# Reading a minibinder's interface with ribosomal protein uL23

The target, large ribosomal subunit protein uL23 from a TACK group archaeon: MRPEDAIRVIKRPLVTEKTYDPIEKQNKITFIVKEKANKKQIADAIETLYEVEVQSVNTARTVYGKKAYVKLAPASSAADLGSRLGLV

The starting design, a 65-residue minibinder: SLEDRIKAMVEELVRMGLPELEARQRFYTAATTVLTEAEEAGYDEDDIVKALMEGMDDLKRKLNQ

Backbone model:
């Protein structure tokens, strides 16, 4: 996936009181994504933009958009990524 | 304007003195917000993406000076 395609998939990281513990405890970081994006597109986009390995993606629809819970593979760190992006 | 906003993003990232990898990844995060907001304002998505990629090239040049 090209970076210009990946930025169409990811809307923004989501940072709330509820998203902090999963970063440290579950190696998960949360994003708001395009409604039509599927799990493979989301994983590919995150790997392309942030140079990490994604283990799995779970999605949920919310009133504020489609939320993606992105679990990183053990070789990648969600805490490190969050720090690099200025989220923590 | 779209171009002015992207230029301001690049200038801010350069001022922060971040390593190139960090600066690029923060640019991508900001870019997804710019894309969403400009699309809501009526800009064509392909035009927005083109402008953002030109901004990324500008960031890379300025970080390598």
């Amino acid at each position: 996936m090209r970076p210009e395609d990946a930025i169409r998939v990811i809307k923004r990281p989501l940072v709330t009181e509820k998203t902090y513990d999963p970063i440290e405890k579950q190696n998960k970081i949360t994003f708001i994504v395009k409604e039509k994006a599927n799990k493979k597109q989301i994983a590919d986009a995150i790997e392309t933009l942030y140079e990490v390995e994604v283990q799995s993606v779970n999605t949920a629809r919310t009133v504020y958009g489609k939320k993606a819970y992105v679990k990183l593979a053990p070789a990648s760190s969600a805490a490190d990524l969050g720090s690099r992006l200025g989220l923590v | 304007s779209l171009e002015d906003r992207i230029k301001a993003m690049v200038e801010e990232l350069v001022r922060m003195g971040l390593p190139e990898l960090e600066a690029r990844q923060r640019f991508y995060t900001a870019a997804t917000t710019v894309l969403t907001e400009a699309e809501e304002a009526g800009y064509d998505e392909d035009d927005i993406v083109k402008a953002l990629m030109e901004g990324m090239d500008d960031l890379k040049r300025k970080l390598n000076q």

The site combines a helix near the target's N terminus (P3, E4, I7, R8), the stretch that follows it (I10 to P13), and a patch around Y50 and R84. The binder lays helix 2 across these regions and brings helix 3 against the target's N-terminal helix.

Each trial mutates the parent, meaning the best design so far. However believable they seem, all structures and binding effects here are computed, not measured.

## Helices 2 and 3 across the site

Does L35M improve on the parent? No, it is predicted to be a step backward. The binder's L35, on helix 2, rests against target R8. Methionine turns to target I7 instead, while binder T32 loses touch with I7. The flexible side chain seems to rearrange the packing without adding to it.

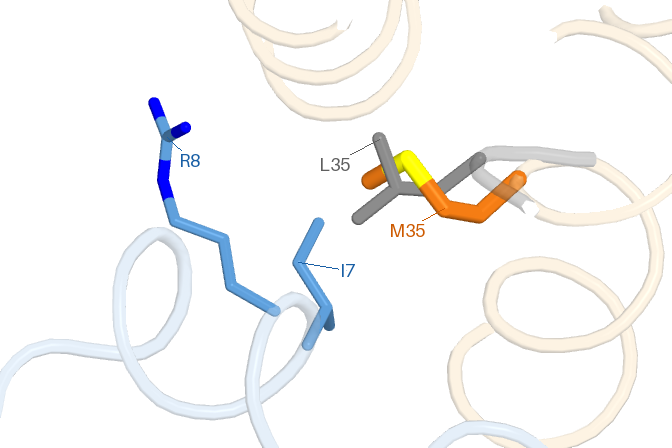
L35M beside target I7 and R8, with the old side chain in gray, the new one in orange and target residues in blue. Here and below, any dashes link polar atoms that lie close in one sampled model; the discussion ignores those that don't recur across predictions.

Is T32E affinity-enhancing, affinity-reducing or neutral? It is modelled as affinity-reducing. Binder T32, on helix 2, nestles among target I7, I10 and K11 and hydrogen-bonds to the K11 backbone. Glutamate gains a hydrogen bond to target Y50 but gives up both I7 and the backbone bond. A charge is probably costly in such a nonpolar setting.

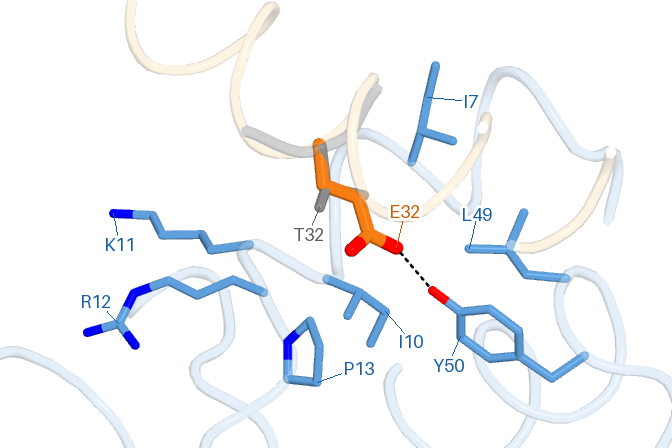
T32E among target I7, I10, K11 and Y50.

Does V49Y favor or disfavor binding? It strongly disfavors predicted binding. From helix 3, the binder's valine fits against target E4, I7 and R8. The tyrosine variant cannot be placed reliably, so its contacts are unknown, but the ring may be too large for the space.

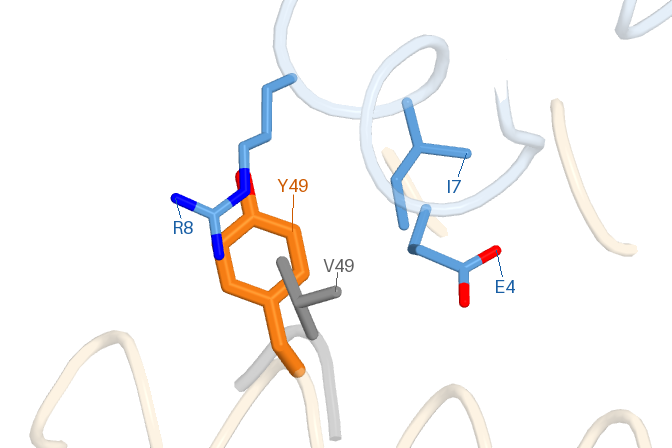
V49Y with target E4, I7 and R8.

Is the Q25I variant better than the parent? No, it is computed to be on par, and the parent stays. Binder Q25, on helix 2, lies against target Y50 and hydrogen-bonds to its backbone and to target R84. Isoleucine touches both without those bonds. Nearby, binder R26 and T29 also lose hydrogen bonds, while L21, T29 and L35 gain packing. The changes may roughly cancel.

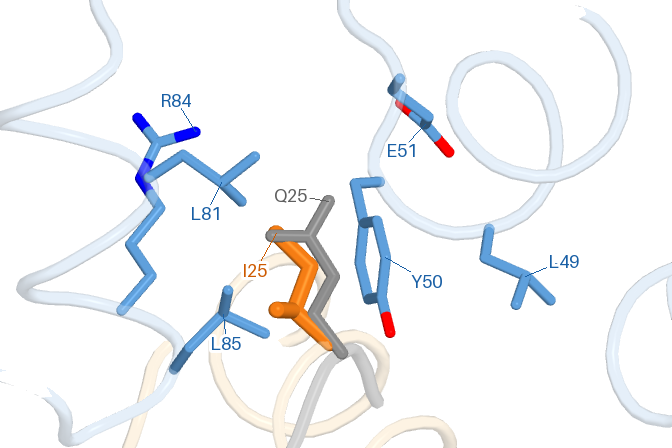
Q25I near target Y50, E51, R84 and L85.

## Facing the target's K11 strand

Does T36K raise affinity, lower it or leave it alone? It is expected to lower it. Binder T36, on helix 2, only grazes target K11, and lysine finds no lasting partner. The contacts explain little, although a positive charge near target K11 could be unwelcome.

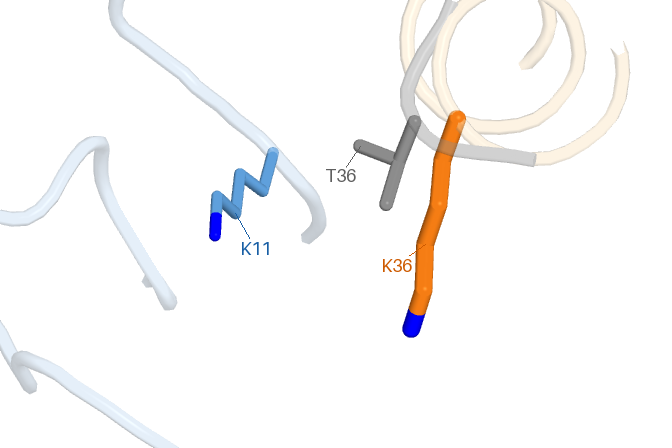
T36K beside target K11.

Does T32I help or hinder binding? It helps in the prediction, and this variant becomes the parent. Isoleucine gives up threonine's hydrogen bond but keeps target I7, I10 and K11 and reaches R12. Binder L35 also gains target I7. Isoleucine is branched like threonine but wholly nonpolar, which probably suits the target's isoleucines and the hydrocarbon stems of its lysine and arginine.

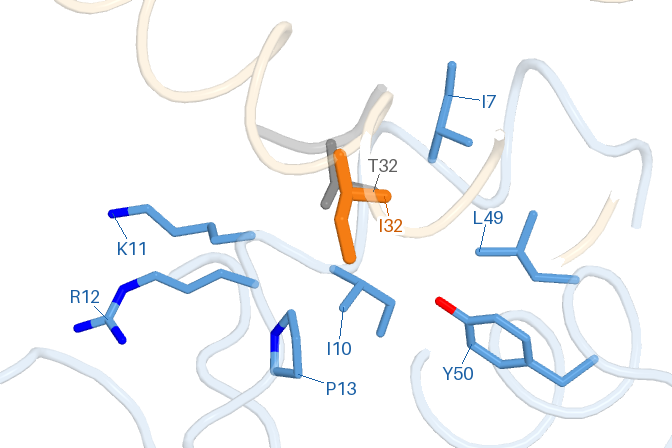
T32I among target I7, I10, K11 and R12.

Is T36Y an improvement on this parent? No, it is a large predicted step backward. With I32 in place, binder T36 now touches target K11 and hydrogen-bonds to its backbone, as T32 does in the starting design. Tyrosine keeps the contact but loses the bond, presumably because its hydroxyl lies too far from the helix.

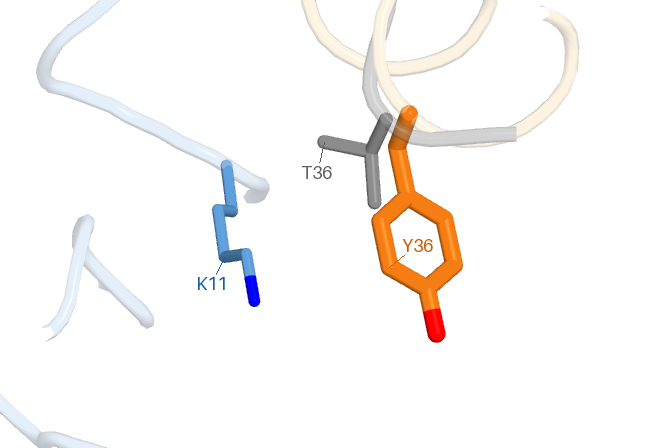
T36Y next to target K11.

## Along the length of helix 2

How would you classify the effect of L35Y on affinity? The computed effect is a reduction. The binder's leucine now spans target I7 and R8. Tyrosine holds only R8, and binder E45 loses its packing against that arginine. Together with L35M, this suggests that leucine's shape fits better than a longer or bulkier side chain.

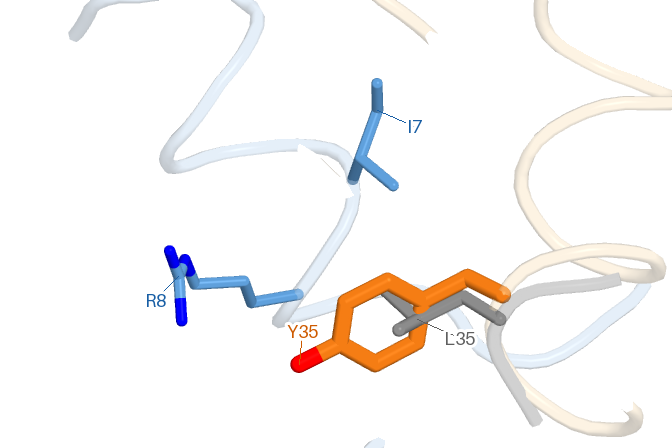
L35Y with target I7 and R8.

Does Y28P work for or against binding? It is predicted to work heavily against it. Binder Y28 covers target P3 and L49, whereas the proline variant has no dependable modelled placement. Proline removes the aromatic ring and cannot donate a helical backbone hydrogen bond, so it may damage both the interface and helix 2.

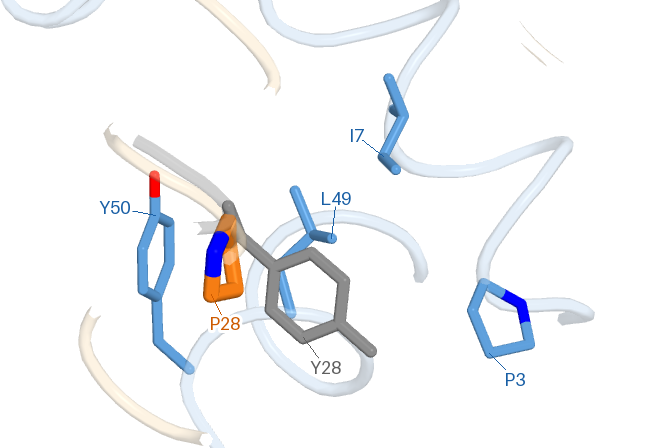
Y28P near target P3, I7, L49 and Y50.

Does R24K outdo the parent? No, the two are predicted to be about level, so arginine stays. Binder R24 forms a salt bridge with target E51. Lysine hardly reaches that glutamate, though binder L21 gains contact with it. Either the bridge contributes little or the new packing compensates.

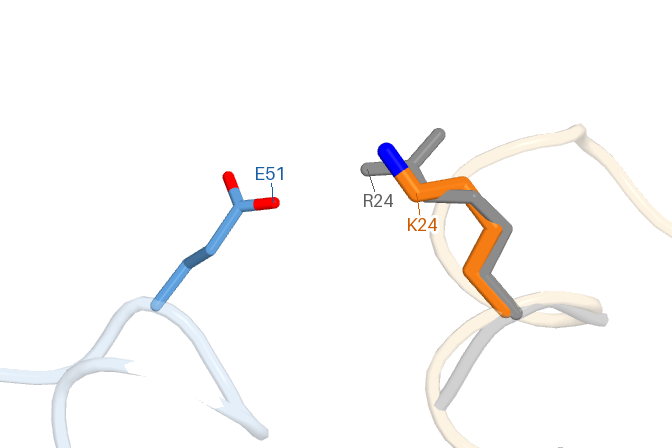
R24K beside target E51.

## Around target I10 to P13

Is I32L enhancing, reducing or neutral for affinity? It is modelled as neutral and is not kept. Like isoleucine, leucine meets target I7, I10, K11 and R12. Elsewhere, binder L21 picks up target E51 and binder L35 lets go of target R8. The exact branching at position 32 appears to matter little.

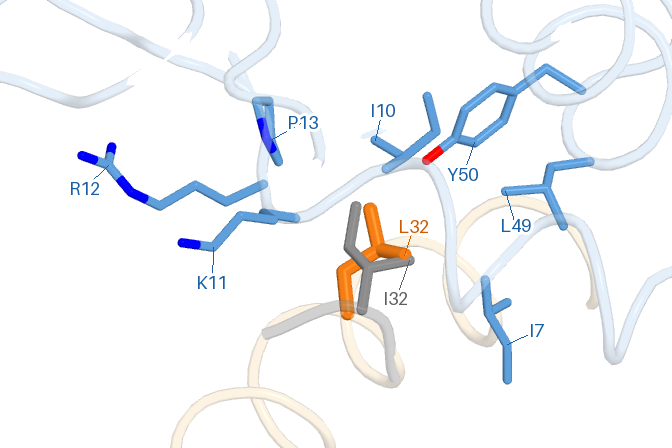
I32L among target I7, I10, K11 and R12.

Does T33S favor or disfavor binding? It is predicted to do neither, and the parent stands. On binder helix 2, threonine and serine alike merely brush target K11 and R12, so removing a methyl group probably takes little from the interface.

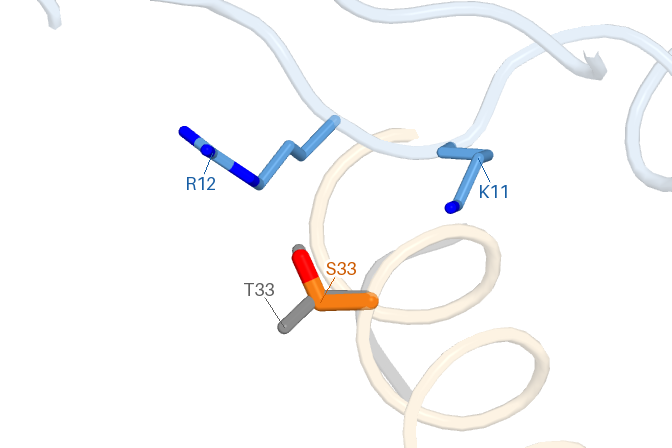
T33S with target K11 and R12.

Is T36I an advance on the parent? No, its predicted binding is far worse. Isoleucine still touches target K11 but cannot hydrogen-bond to its backbone, and binder L35 loses target I7. Tyrosine and isoleucine both drop this bond and both fare badly, which points to a role for threonine's hydroxyl. The same substitution can thus have opposite effects one helical turn apart.

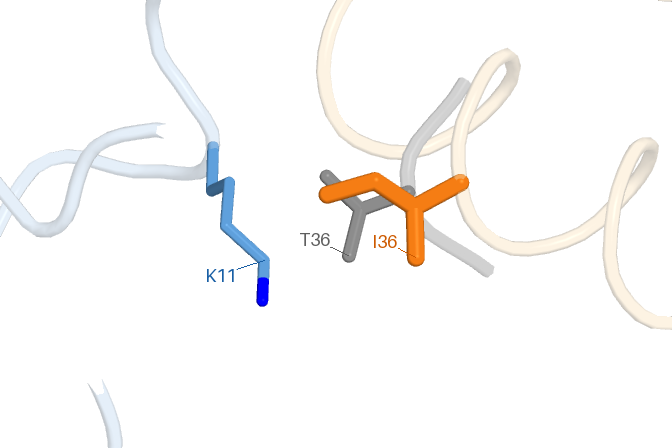
T36I beside target K11.

Does I32F strengthen affinity, weaken it or neither? Neither, by the prediction, so I32 remains. Phenylalanine keeps isoleucine's partners and extends to target P13 and L49, while binder Y28 gains target I7. However, binder L35 loses target I7 and R8. The ring's wider reach may come at its neighbor's expense.

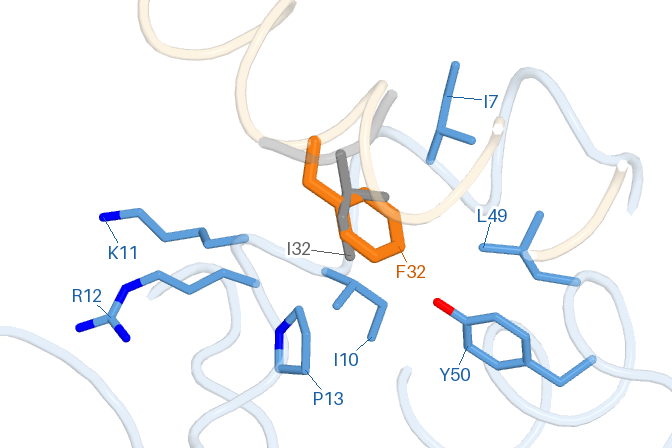
I32F among target I7, I10, K11, R12, P13 and L49.

## Helix 3 and the target's Y50 and R84 patch

Does G55K help or hinder binding? It is computed to hinder it greatly. Neither glycine nor lysine at this binder position keeps contact with the target, so direct contacts offer no explanation. Elsewhere, binder R26 loses packing with target L85, and binder L35 and E45 with target R8, while binder E3 and L21 gain contacts. A long side chain on helix 3 may shift how the helices sit together.

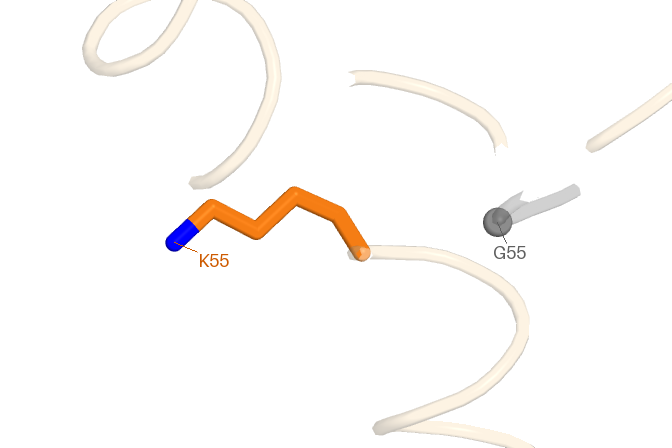
G55K, with the old binder laid onto the new pose.

Does Q25F improve on the parent? No, it is a large predicted setback. The ring contacts target Y50, L81, R84 and L85, but glutamine's hydrogen bonds vanish, and binder R26 loses its hold on target R84 and L85. Gains, including a salt bridge from binder E22 to target R84, do not compensate. Since isoleucine sheds the same bonds without clear cost in the earlier parent, the ring's bulk is the likelier problem.

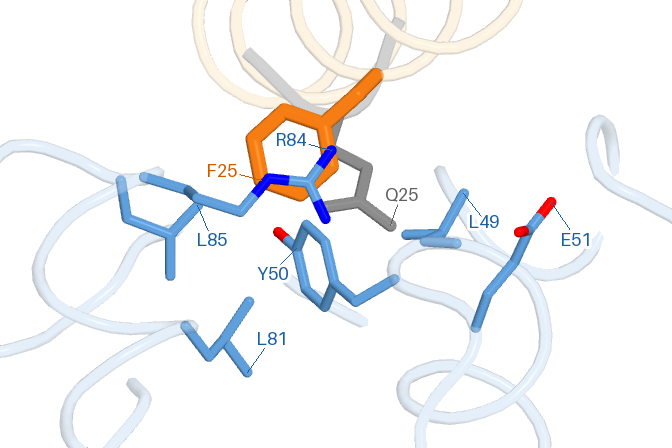
Q25F near target Y50, L81, R84 and L85.

## The middle of helix 2

Is T33I affinity-enhancing, affinity-reducing or neutral? It is predicted to enhance affinity, and it joins T32I in the parent. Where the binder's threonine only skims target K11 and R12, isoleucine settles against R12. With serine neutral here, the gain plausibly comes from a larger nonpolar side chain reaching the arginine's stem.

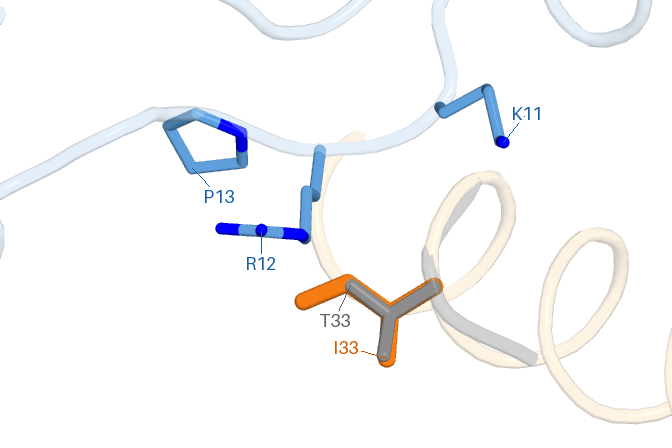
T33I with target K11, R12 and P13.

Does I32E favor or disfavor binding? It strongly disfavors modelled binding and is not kept. Glutamate again touches target I10 and K11 and hydrogen-bonds to target Y50, but it loses target I7 and R12. Binder V49 also parts from target I7. As before, the new bond apparently cannot pay for placing a charge in this pocket.

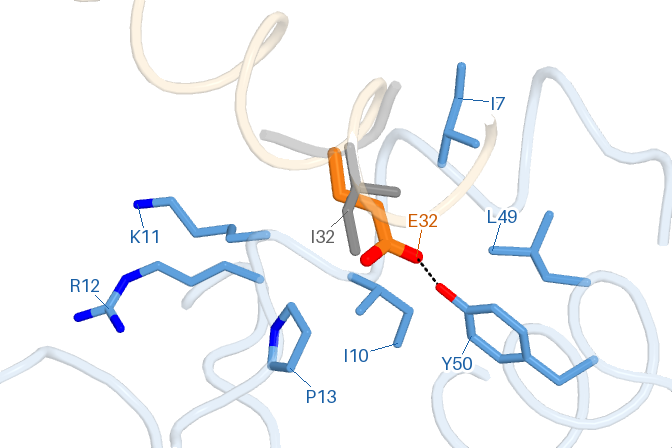
I32E among target I7, I10, K11, R12 and Y50.

## The interface as a whole

The best design carries T32I/T33I and is predicted to bind far better than the starting design, with a confidently modelled interface.

Its sequence: SLEDRIKAMVEELVRMGLPELEARQRFYTAAIIVLTEAEEAGYDEDDIVKALMEGMDDLKRKLNQ

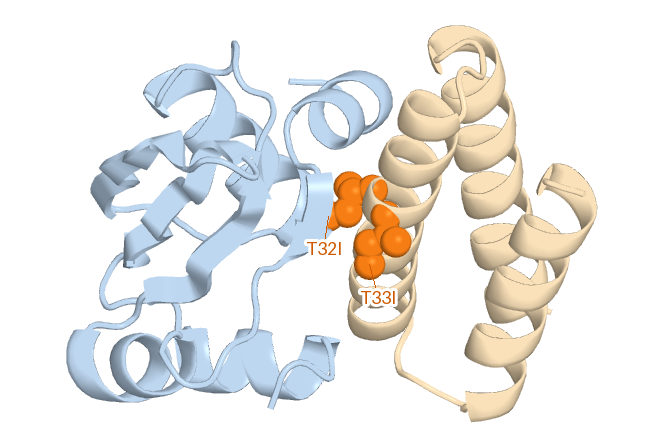
The whole final complex, with the target in pale blue, the binder in pale orange and the T32I/T33I side chains as orange spheres.

The predictions favor a nonpolar center on binder helix 2, facing the target from I7 to R12. At binder position 32, isoleucine, leucine and phenylalanine do about equally well, while threonine and glutamate do worse. At position 33, isoleucine is preferred to a small polar residue.

Around that center, the predictions favor keeping the binder's leucine at 35 against target I7 and R8, its threonine at 36 for the target's K11 backbone, its tyrosine at 28 over target P3 and L49, and its compact valine at 49. Binder position 25 accepts glutamine or isoleucine, and position 24 arginine or lysine. Binder E39, E45 and D46 supply salt bridges to the target's basic R8 and K34, although no trial tests their worth.

The changes to avoid on the binder, by these predictions, are aromatic rings at 25, 35, 36 and 49, methionine at 35, glutamate at 32, proline at 28, isoleucine at 36, and lysine at 36 or 55. Added nonpolar surface seems to pay only where it fits and leaves the neighboring contacts in place.